# Nanobody mutations against a putative nuclease

Target, a putative nuclease (possibly a single domain of it): MATTPEGRVKNRLKAMLKKLNVWYYMPQAGPFGRAGIPDLILIVEGRFVGVECKADRRKKPTPLQVTAMQQIEDAGGKCFVVCDYDTQDELERWITDASDTEGSRFST

Starting nanobody, numbered sequentially along the chain: QVQLVESGGALVQPGGSLRLSCAASGFTVSDQGMRWYRQAPGKEREWVAGMGLSGGSPSYEDSVKGRFTISRDDARNTVYLQMNSLKPEDTAVYYCNVYIGRKYWGQGTQVTVSS

A model of the two together, with the target as the first chain:
């Protein structure tokens, strides 16, 4: 069975994150959750990264999502909206450029 | 183990062309995002071009767009950087890069553009 267009964007993004060996978490709504939290949370070199997935460029984050992403960035995090190959490539480039120290944890 | 070996760097005149090669081992280049960086004397290493994991078009730093082309040969497990219309400001050590949990680099290949 085919997934939704947004689900296909998420699945392609998750495949990329696995190949990059990037830790990620997909929050689920709950009574104690924050409104508008991005679809995926990443940790990249210790930095909190929120990623909102949309089916295509015409789909915009909701007002709650915009507020949440702004709060994340104000606190020192980074947010992306991923909806196609180009926006996914932009995130990949940011991830690979954000790592400033060669082998800082487990390689020499 | 992951290894990257760059080659093809040379001294060329302004306006010249050069093709750099990056031979990869320990992984398959078609399974990973592959990138070229360069480092001029006294400057930080900077991103030049990349082929991402999404399968979309390659991307380029603004100053090299239209002049440089990244490509790969999956059968030879090798990535290329075709550099045309070279300028003195392209003088640098060029590095190939893959990111698999961390950055991996080759030893670099020197490109010098001088009359």
């Amino acid at each position: 069975m085919a997934t939704t267009p947004e689900g296909r964007v998420k699945n392609r993004l998750k495949a990329m994150l696995k190949k990059l060996n990037v830790w990620y978490y997909m929050p689920q709504a709950g009574p104690f959750g924050r409104a508008g939290i991005p679809d995926l949370i990443l940790i990249v070199e210790g930095r909190f990264v929120g990623v909102e997935c949309k089916a295509d460029r015409r789909k915009k984050p909701t007002p709650l999502q915009v507020t949440a992403m702004q709060q994340i960035e104000d606190a020192g995090g980074k947010c992306f909206v991923v909806c196609d190959y180009d926006t996914q490539d932009e995130l990949e480039r940011w991830i690979t450029d954000a790592s400033d120290t060669e082998g800082s944890r487990f390689s020499t | 183990q992951v290894q990257l070996v760059e080659s093809g760097g040379a001294l060329v005149q302004p306006g010249g062309s050069l093709r750099l090669s990056c031979a990869a081992s320990g992984f398959t280049v078609s399974d990973q995002g592959m990138r070229w960086y360069r480092q001029a004397p006294g400057k930080e290493r900077e991103w030049v071009a990349g082929m991402g994991l999404s399968g979309g078009s390659p991307s380029y730093e603004d100053s090299v767009k239209g002049r440089f082309t990244i490509s790969r040969d999956d059968a030879r497990n090798t990535v290329y950087l075709q550099m045309n219309s070279l300028k003195p400001e392209d003088t640098a050590v060029y590095y190939c890069n893959v990111y698999i949990g961390r950055k991996y680099w080759g030893q670099g290949t020197q490109v010098t553009v001088s009359s």

All structures and binding outcomes described here were computed, not measured.

Trial 1. When G33A was put into the binder, predicted affinity for the target fell. Gly33, in CDR1, had only grazed the target's Glu92, and with alanine there the complex could not be modelled with confidence. Glycine fits spaces and backbone shapes that even a methyl group can disturb, so the position may have needed one of those properties. The starting design remained the parent.

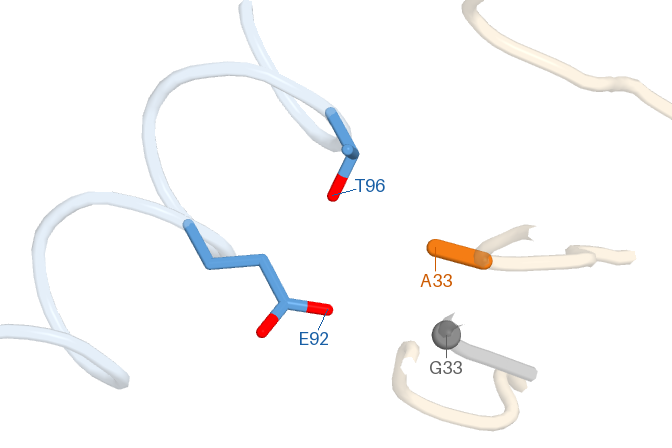
G33A beside the target's Glu92 and Thr96, with the old side chain in gray, the new one in orange and the target's residues in blue. Here and below, any dashes link polar atoms that lie close in one sampled model; some don't hold up in repeat predictions, and the text doesn't count them.

Trial 2. For K103T, the model expected binding to fall. In the parent, Lys103 of CDR3 hydrogen-bonded to the backbone of the target's Thr96 and lay against its Ser99. The variant had no reliable pose, so its contacts could not be compared. Threonine is short and uncharged, and it probably could not replace a long, positive side chain near this acidic stretch of the target. Lys103 was kept.

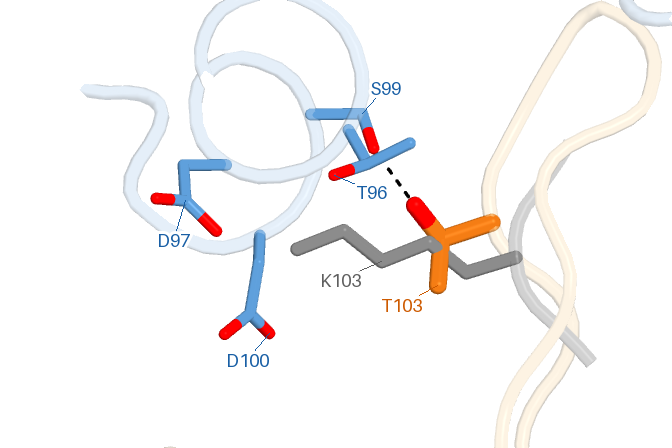
K103T with the target's Thr96, Asp97, Ser99 and Asp100.

Trial 3. G55P likely made the nanobody a tighter binder than the parent. Gly55, in CDR2, had no lasting contact with the target, whereas the proline rested against the target's Tyr85. Elsewhere, the binder's Lys103 gained a salt bridge to the target's Glu45. Proline offers a compact surface to an aromatic ring while restricting its own backbone, and that combination may have steadied the loop against the target. The variant became the parent.

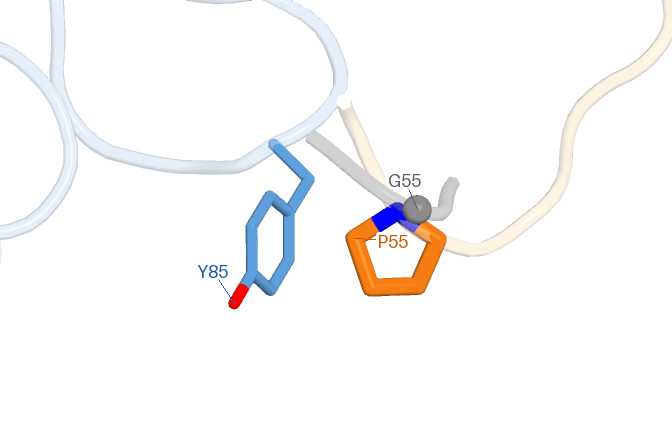
G55P with the target's Tyr85.

Trial 4. With G101L in the binder, predicted affinity fell sharply. Gly101, in CDR3, had formed a backbone-to-backbone hydrogen bond with the target's Leu20, and the leucine variant could not be docked with any confidence. Such a bond brings two main chains close together, so a bulky hydrophobic side chain may have been too much to accommodate there. The mutation was dropped.

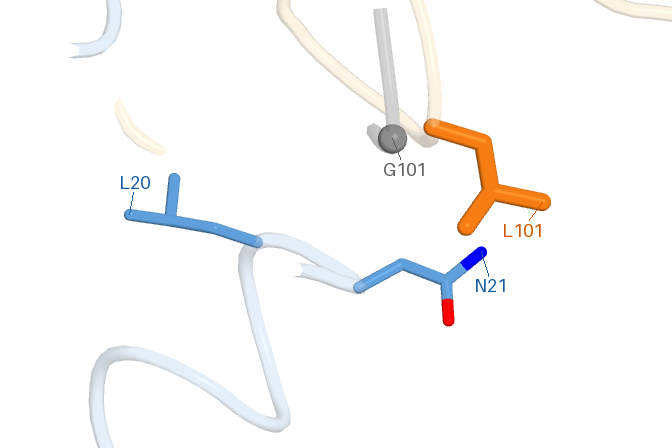
G101L laid onto the parent's pose, with the target's Leu20 and Asn21.

Trial 5. For N97S, the model expected binding to hold about level. The binder's Asn97, in CDR3, had only brushed the target's Thr96, and serine made no persistent contact. The binder's Lys103 shifted, giving up the target's Glu45 and Asp97 for a hydrogen bond to the backbone of Thr96. Position 97 seemed to contribute little directly, and the lysine seemed able to change partners at little cost. The parent was unchanged.

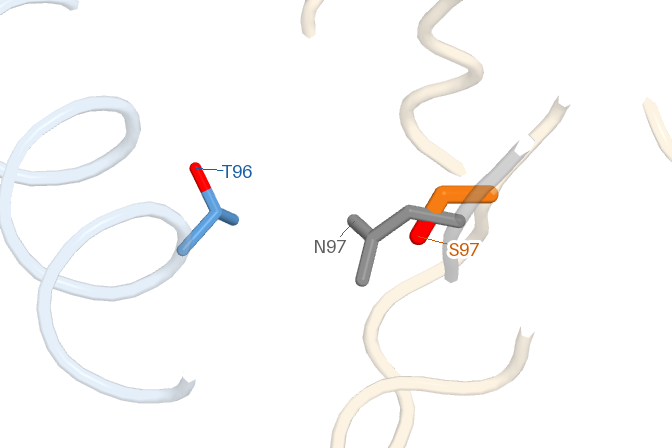
N97S with the target's Thr96.

Trial 6. G52F likely made the nanobody a much tighter binder than the parent. Gly52, in CDR2, had made only glancing contact with the target's Glu92, but the phenylalanine lay across Asp89, Glu92 and Arg93 on the target's helix. The binder's Tyr99 also gained a hydrogen bond to the target's Glu45, while Lys103 lost its salt bridge to that residue. Charged side chains have carbon stems that a ring can cover, so the gain plausibly came from filling empty space with a broad, uncharged surface. G52F joined G55P in the parent.

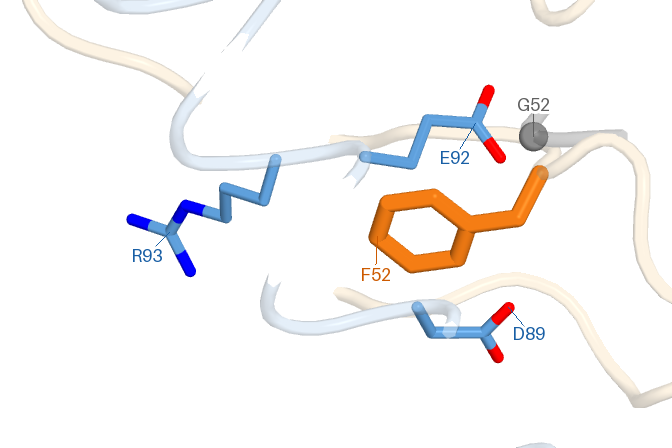
G52F with the target's Asp89, Glu92 and Arg93.

Trial 7. When G33A was put into this newer parent, predicted affinity fell. This time a pose was obtained, and alanine skimmed the target's Glu92 just as glycine had. The binder's Arg35 gained a hydrogen bond to the target's Thr96, but its Asp31 lost a salt bridge to the target's Lys19. The methyl group added no useful contact and may have nudged CDR1 out of place. Gly33 stayed, having been preferred in both backgrounds.

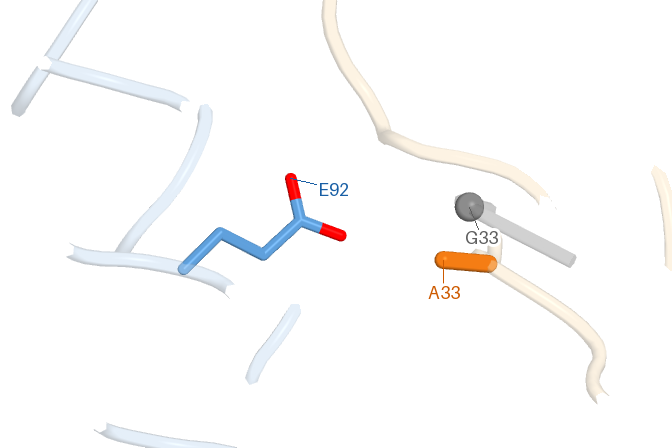
G33A with the target's Glu92.

Trial 8. For P58I, the model expected binding to rise. Neither proline nor isoleucine at this CDR2 position kept any contact with the target, but the neighboring Ser57 gained a hydrogen bond to the target's Asp89. The benefit therefore appeared to be indirect: removing the proline's constraint may have let the backbone turn Ser57 toward the acid. P58I was carried forward with G52F and G55P.

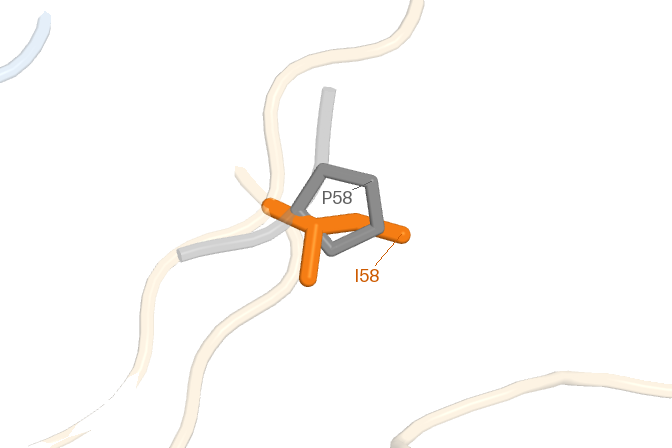
P58I, with no target residue close enough to be drawn.

Trial 9. Y99F likely left the nanobody neither tighter nor looser than the parent. Both rings at this CDR3 position nestled against the target's Leu20, Ile95 and Thr96. Elsewhere, the binder's Gln32 lost its hydrogen bond to the backbone of the target's Lys19, without evident cost. The result suggested that the ring did the work on this largely hydrophobic patch and that the hydroxyl was dispensable. The parent kept its tyrosine.

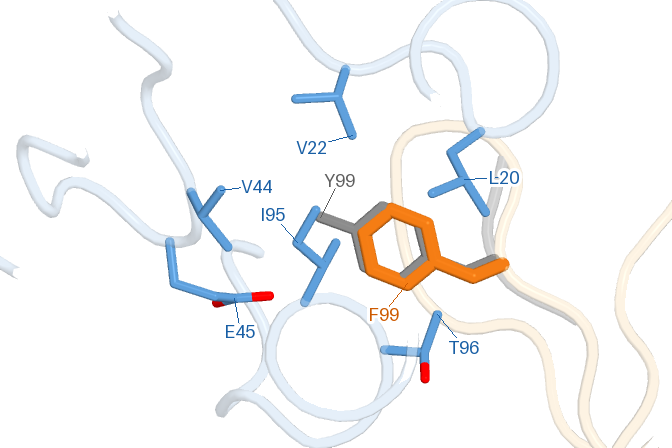
Y99F with the target's Leu20, Val22, Val44, Glu45, Ile95 and Thr96.

Trial 10. Putting S54G into the binder lowered predicted affinity by a large margin. Ser54, in CDR2, had leaned on the target's Tyr85 and hydrogen-bonded to its Asp89, whereas glycine was left with faint contacts to Tyr85, Asp89 and Glu92. The binder's Phe52 also came away from Asp89, and its Asp31 lost the salt bridge to the target's Lys19. The small hydroxyl side chain probably anchored the loop, and its removal, together with glycine's flexibility, seemed to loosen contacts beyond its own. Ser54 was retained.

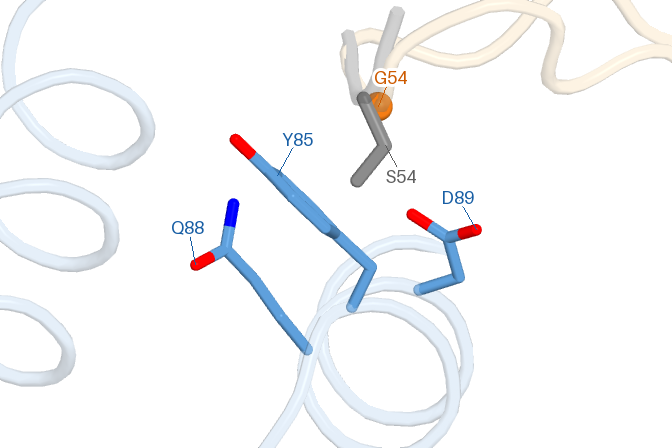
S54G with the target's Tyr85, Gln88 and Asp89.

Trial 11. For F52D, the model expected binding to fall steeply. Where the phenylalanine had covered the target's Asp89, Glu92 and Arg93, aspartate stayed against only Glu92 and placed a negative charge close to both acids. The binder's Ser57 lost its hydrogen bond to Asp89, and a new one from its Ser59 to Arg93 did not compensate. Repulsion and lost surface probably both contributed, despite the positive Arg93 nearby. The parent kept Phe52.

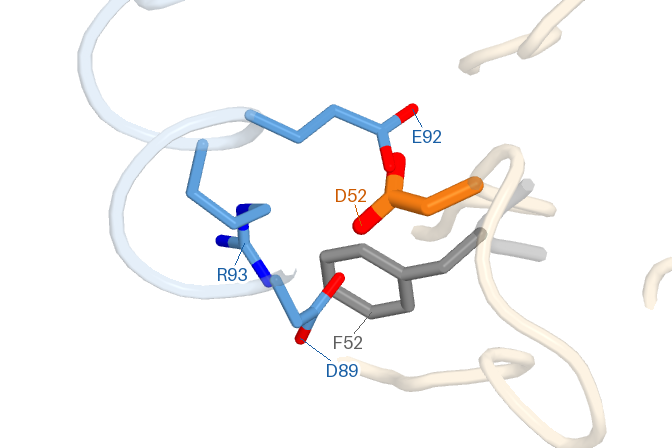
F52D with the target's Asp89, Glu92 and Arg93.

Trial 12. G101S likely made binding neither tighter nor looser than in the parent. Serine preserved the backbone hydrogen bond to the target's Leu20 and added a hydrogen bond to its Asn21. The extra bond brought no clear gain, perhaps because polar groups give up bonds to water in order to pair. Read alongside G101L, this suggested that the position needed a small residue, though not necessarily glycine. The mutation was not carried forward.

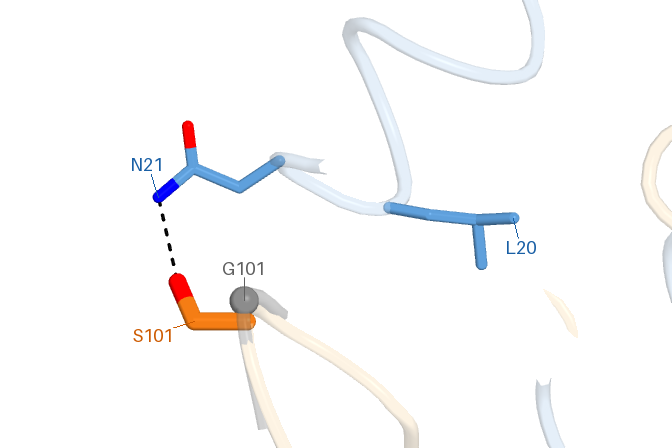
G101S with the target's Leu20 and Asn21.

Trial 13. When P55F was put into the binder, predicted affinity fell. Phenylalanine sat against the target's Tyr85 as proline had, while the binder's Asp31 lost its salt bridge to the target's Lys19. Touching Tyr85 was apparently not enough. Since proline had outperformed both glycine and phenylalanine, its value probably lay in shaping the loop or in its compact fit. Pro55 stayed.

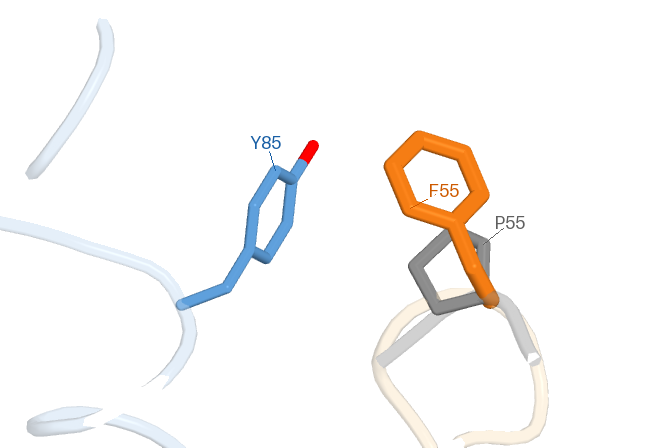
P55F with the target's Tyr85.

Trial 14. For Q32P, the model expected binding to fall. Gln32, in CDR1, had hydrogen-bonded to the backbone of the target's Lys19, whereas proline came only loosely against Lys19, Leu20 and Glu92. The adjacent Asp31 lost its salt bridge to Lys19 as well. The glutamine's bond had disappeared without penalty in Y99F, so the likelier cause was that proline distorted CDR1 and displaced Asp31. The mutation was discarded.

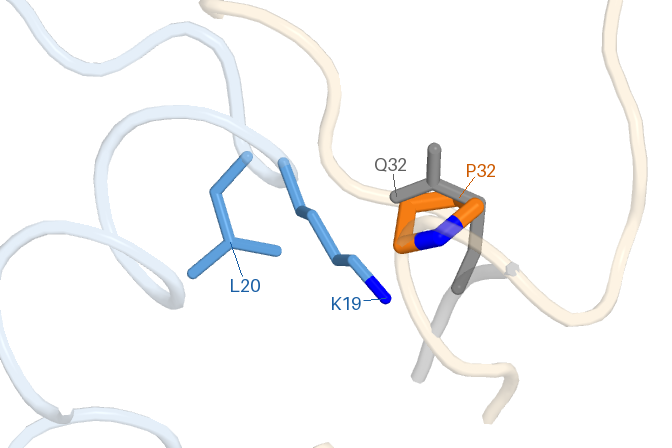
Q32P with the target's Lys19 and Leu20.

Trial 15. R35Y likely left the nanobody binding about as tightly as the parent. Arg35, in CDR1, had formed a salt bridge with the target's Glu92 and rested on its Thr96. Tyrosine hydrogen-bonded to Glu92 and lay against both residues. At the target's Lys19, a backbone hydrogen bond involving the binder's Asp31 appeared as the one from Gln32 was lost. A positive charge thus seemed optional here, provided the side chain could reach Glu92 with a donor and cover Thr96. The parent kept Arg35.

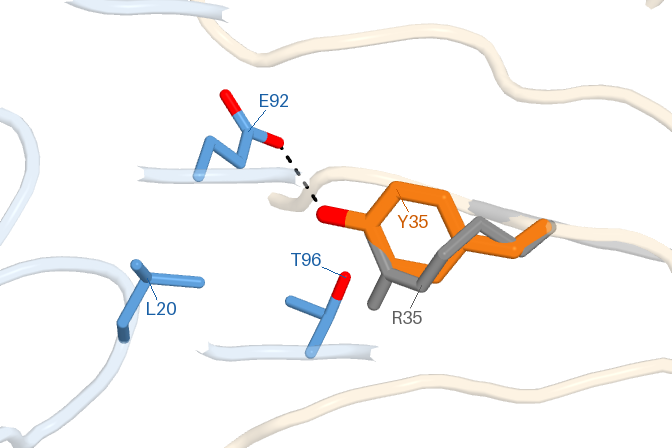
R35Y with the target's Leu20, Glu92 and Thr96.

Trial 16. With Y99E in the binder, predicted affinity dropped greatly. Tyr99 had covered the target's Leu20, Ile95 and Thr96, and the glutamate variant yielded no trustworthy pose. The mutation removed the ring and would have put a negative charge on a hydrophobic patch near the target's Glu45. Given that phenylalanine had been tolerated, lost hydrophobic contact and an unfavorable charge were the probable causes. The parent was unchanged.

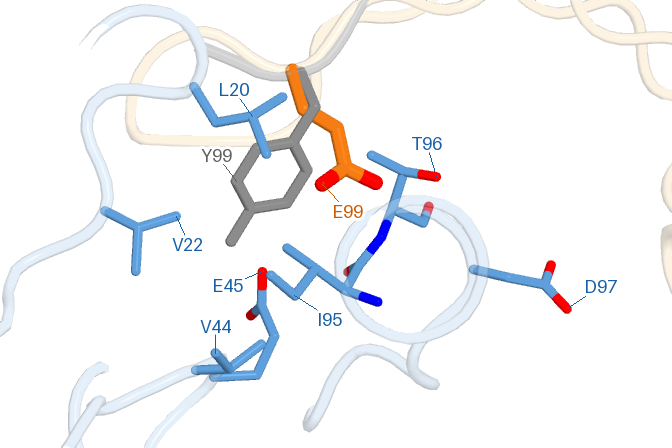
Y99E laid onto the parent's pose, with the target's Leu20, Val22, Val44, Glu45, Ile95, Thr96 and Asp97.

The best design overall was the one from trial 8, carrying G52F, G55P and P58I, all in CDR2. It was predicted to bind far better than the starting nanobody, and its interface was modelled with confidence.

Final sequence: QVQLVESGGALVQPGGSLRLSCAASGFTVSDQGMRWYRQAPGKEREWVAGMFLSPGSISYEDSVKGRFTISRDDARNTVYLQMNSLKPEDTAVYYCNVYIGRKYWGQGTQVTVSS

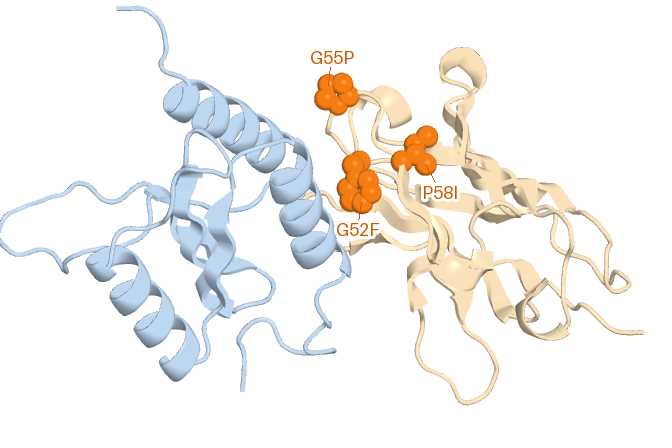
The whole final complex, with the target in pale blue, the binder in pale orange and the side chains that differ from the start as orange spheres.

Taken together, the predictions favored a binder that covered the target's helical surface from Tyr85 to Asp97, along with the neighboring Met16, Lys19 and Leu20. In CDR2 they favored an aromatic ring at 52 over the target's Asp89, Glu92 and Arg93, serine at 54 bonded to Asp89, and proline at 55 against Tyr85. Isoleucine did better than proline at 58, apparently by letting Ser57 reach Asp89. The binder's Leu53 touched the target's Met16, Lys19, Leu20 and Glu92, and its framework residues Tyr37 and Trp47 met Asp97 and Arg93 respectively, but none of these was mutated, so their importance remained untested.

In CDR3, the predictions favored an aromatic ring at 99 on the target's Leu20, Ile95 and Thr96, a small residue at 101 for the backbone bond to Leu20, and lysine over threonine at 103, near the target's Asp97 and Asp100. In CDR1, they favored glycine at 33 and accepted arginine or tyrosine at 35 as a partner for the target's Glu92. The salt bridge from the binder's Asp31 to the target's Lys19 looked worth preserving, since several variants with weaker predicted binding lost it, although no trial isolated its effect. The predictions went most strongly against acidic residues at binder positions 52 and 99, leucine at 101 and glycine at 54, and they also disfavored alanine at 33, proline at 32 and phenylalanine at 55.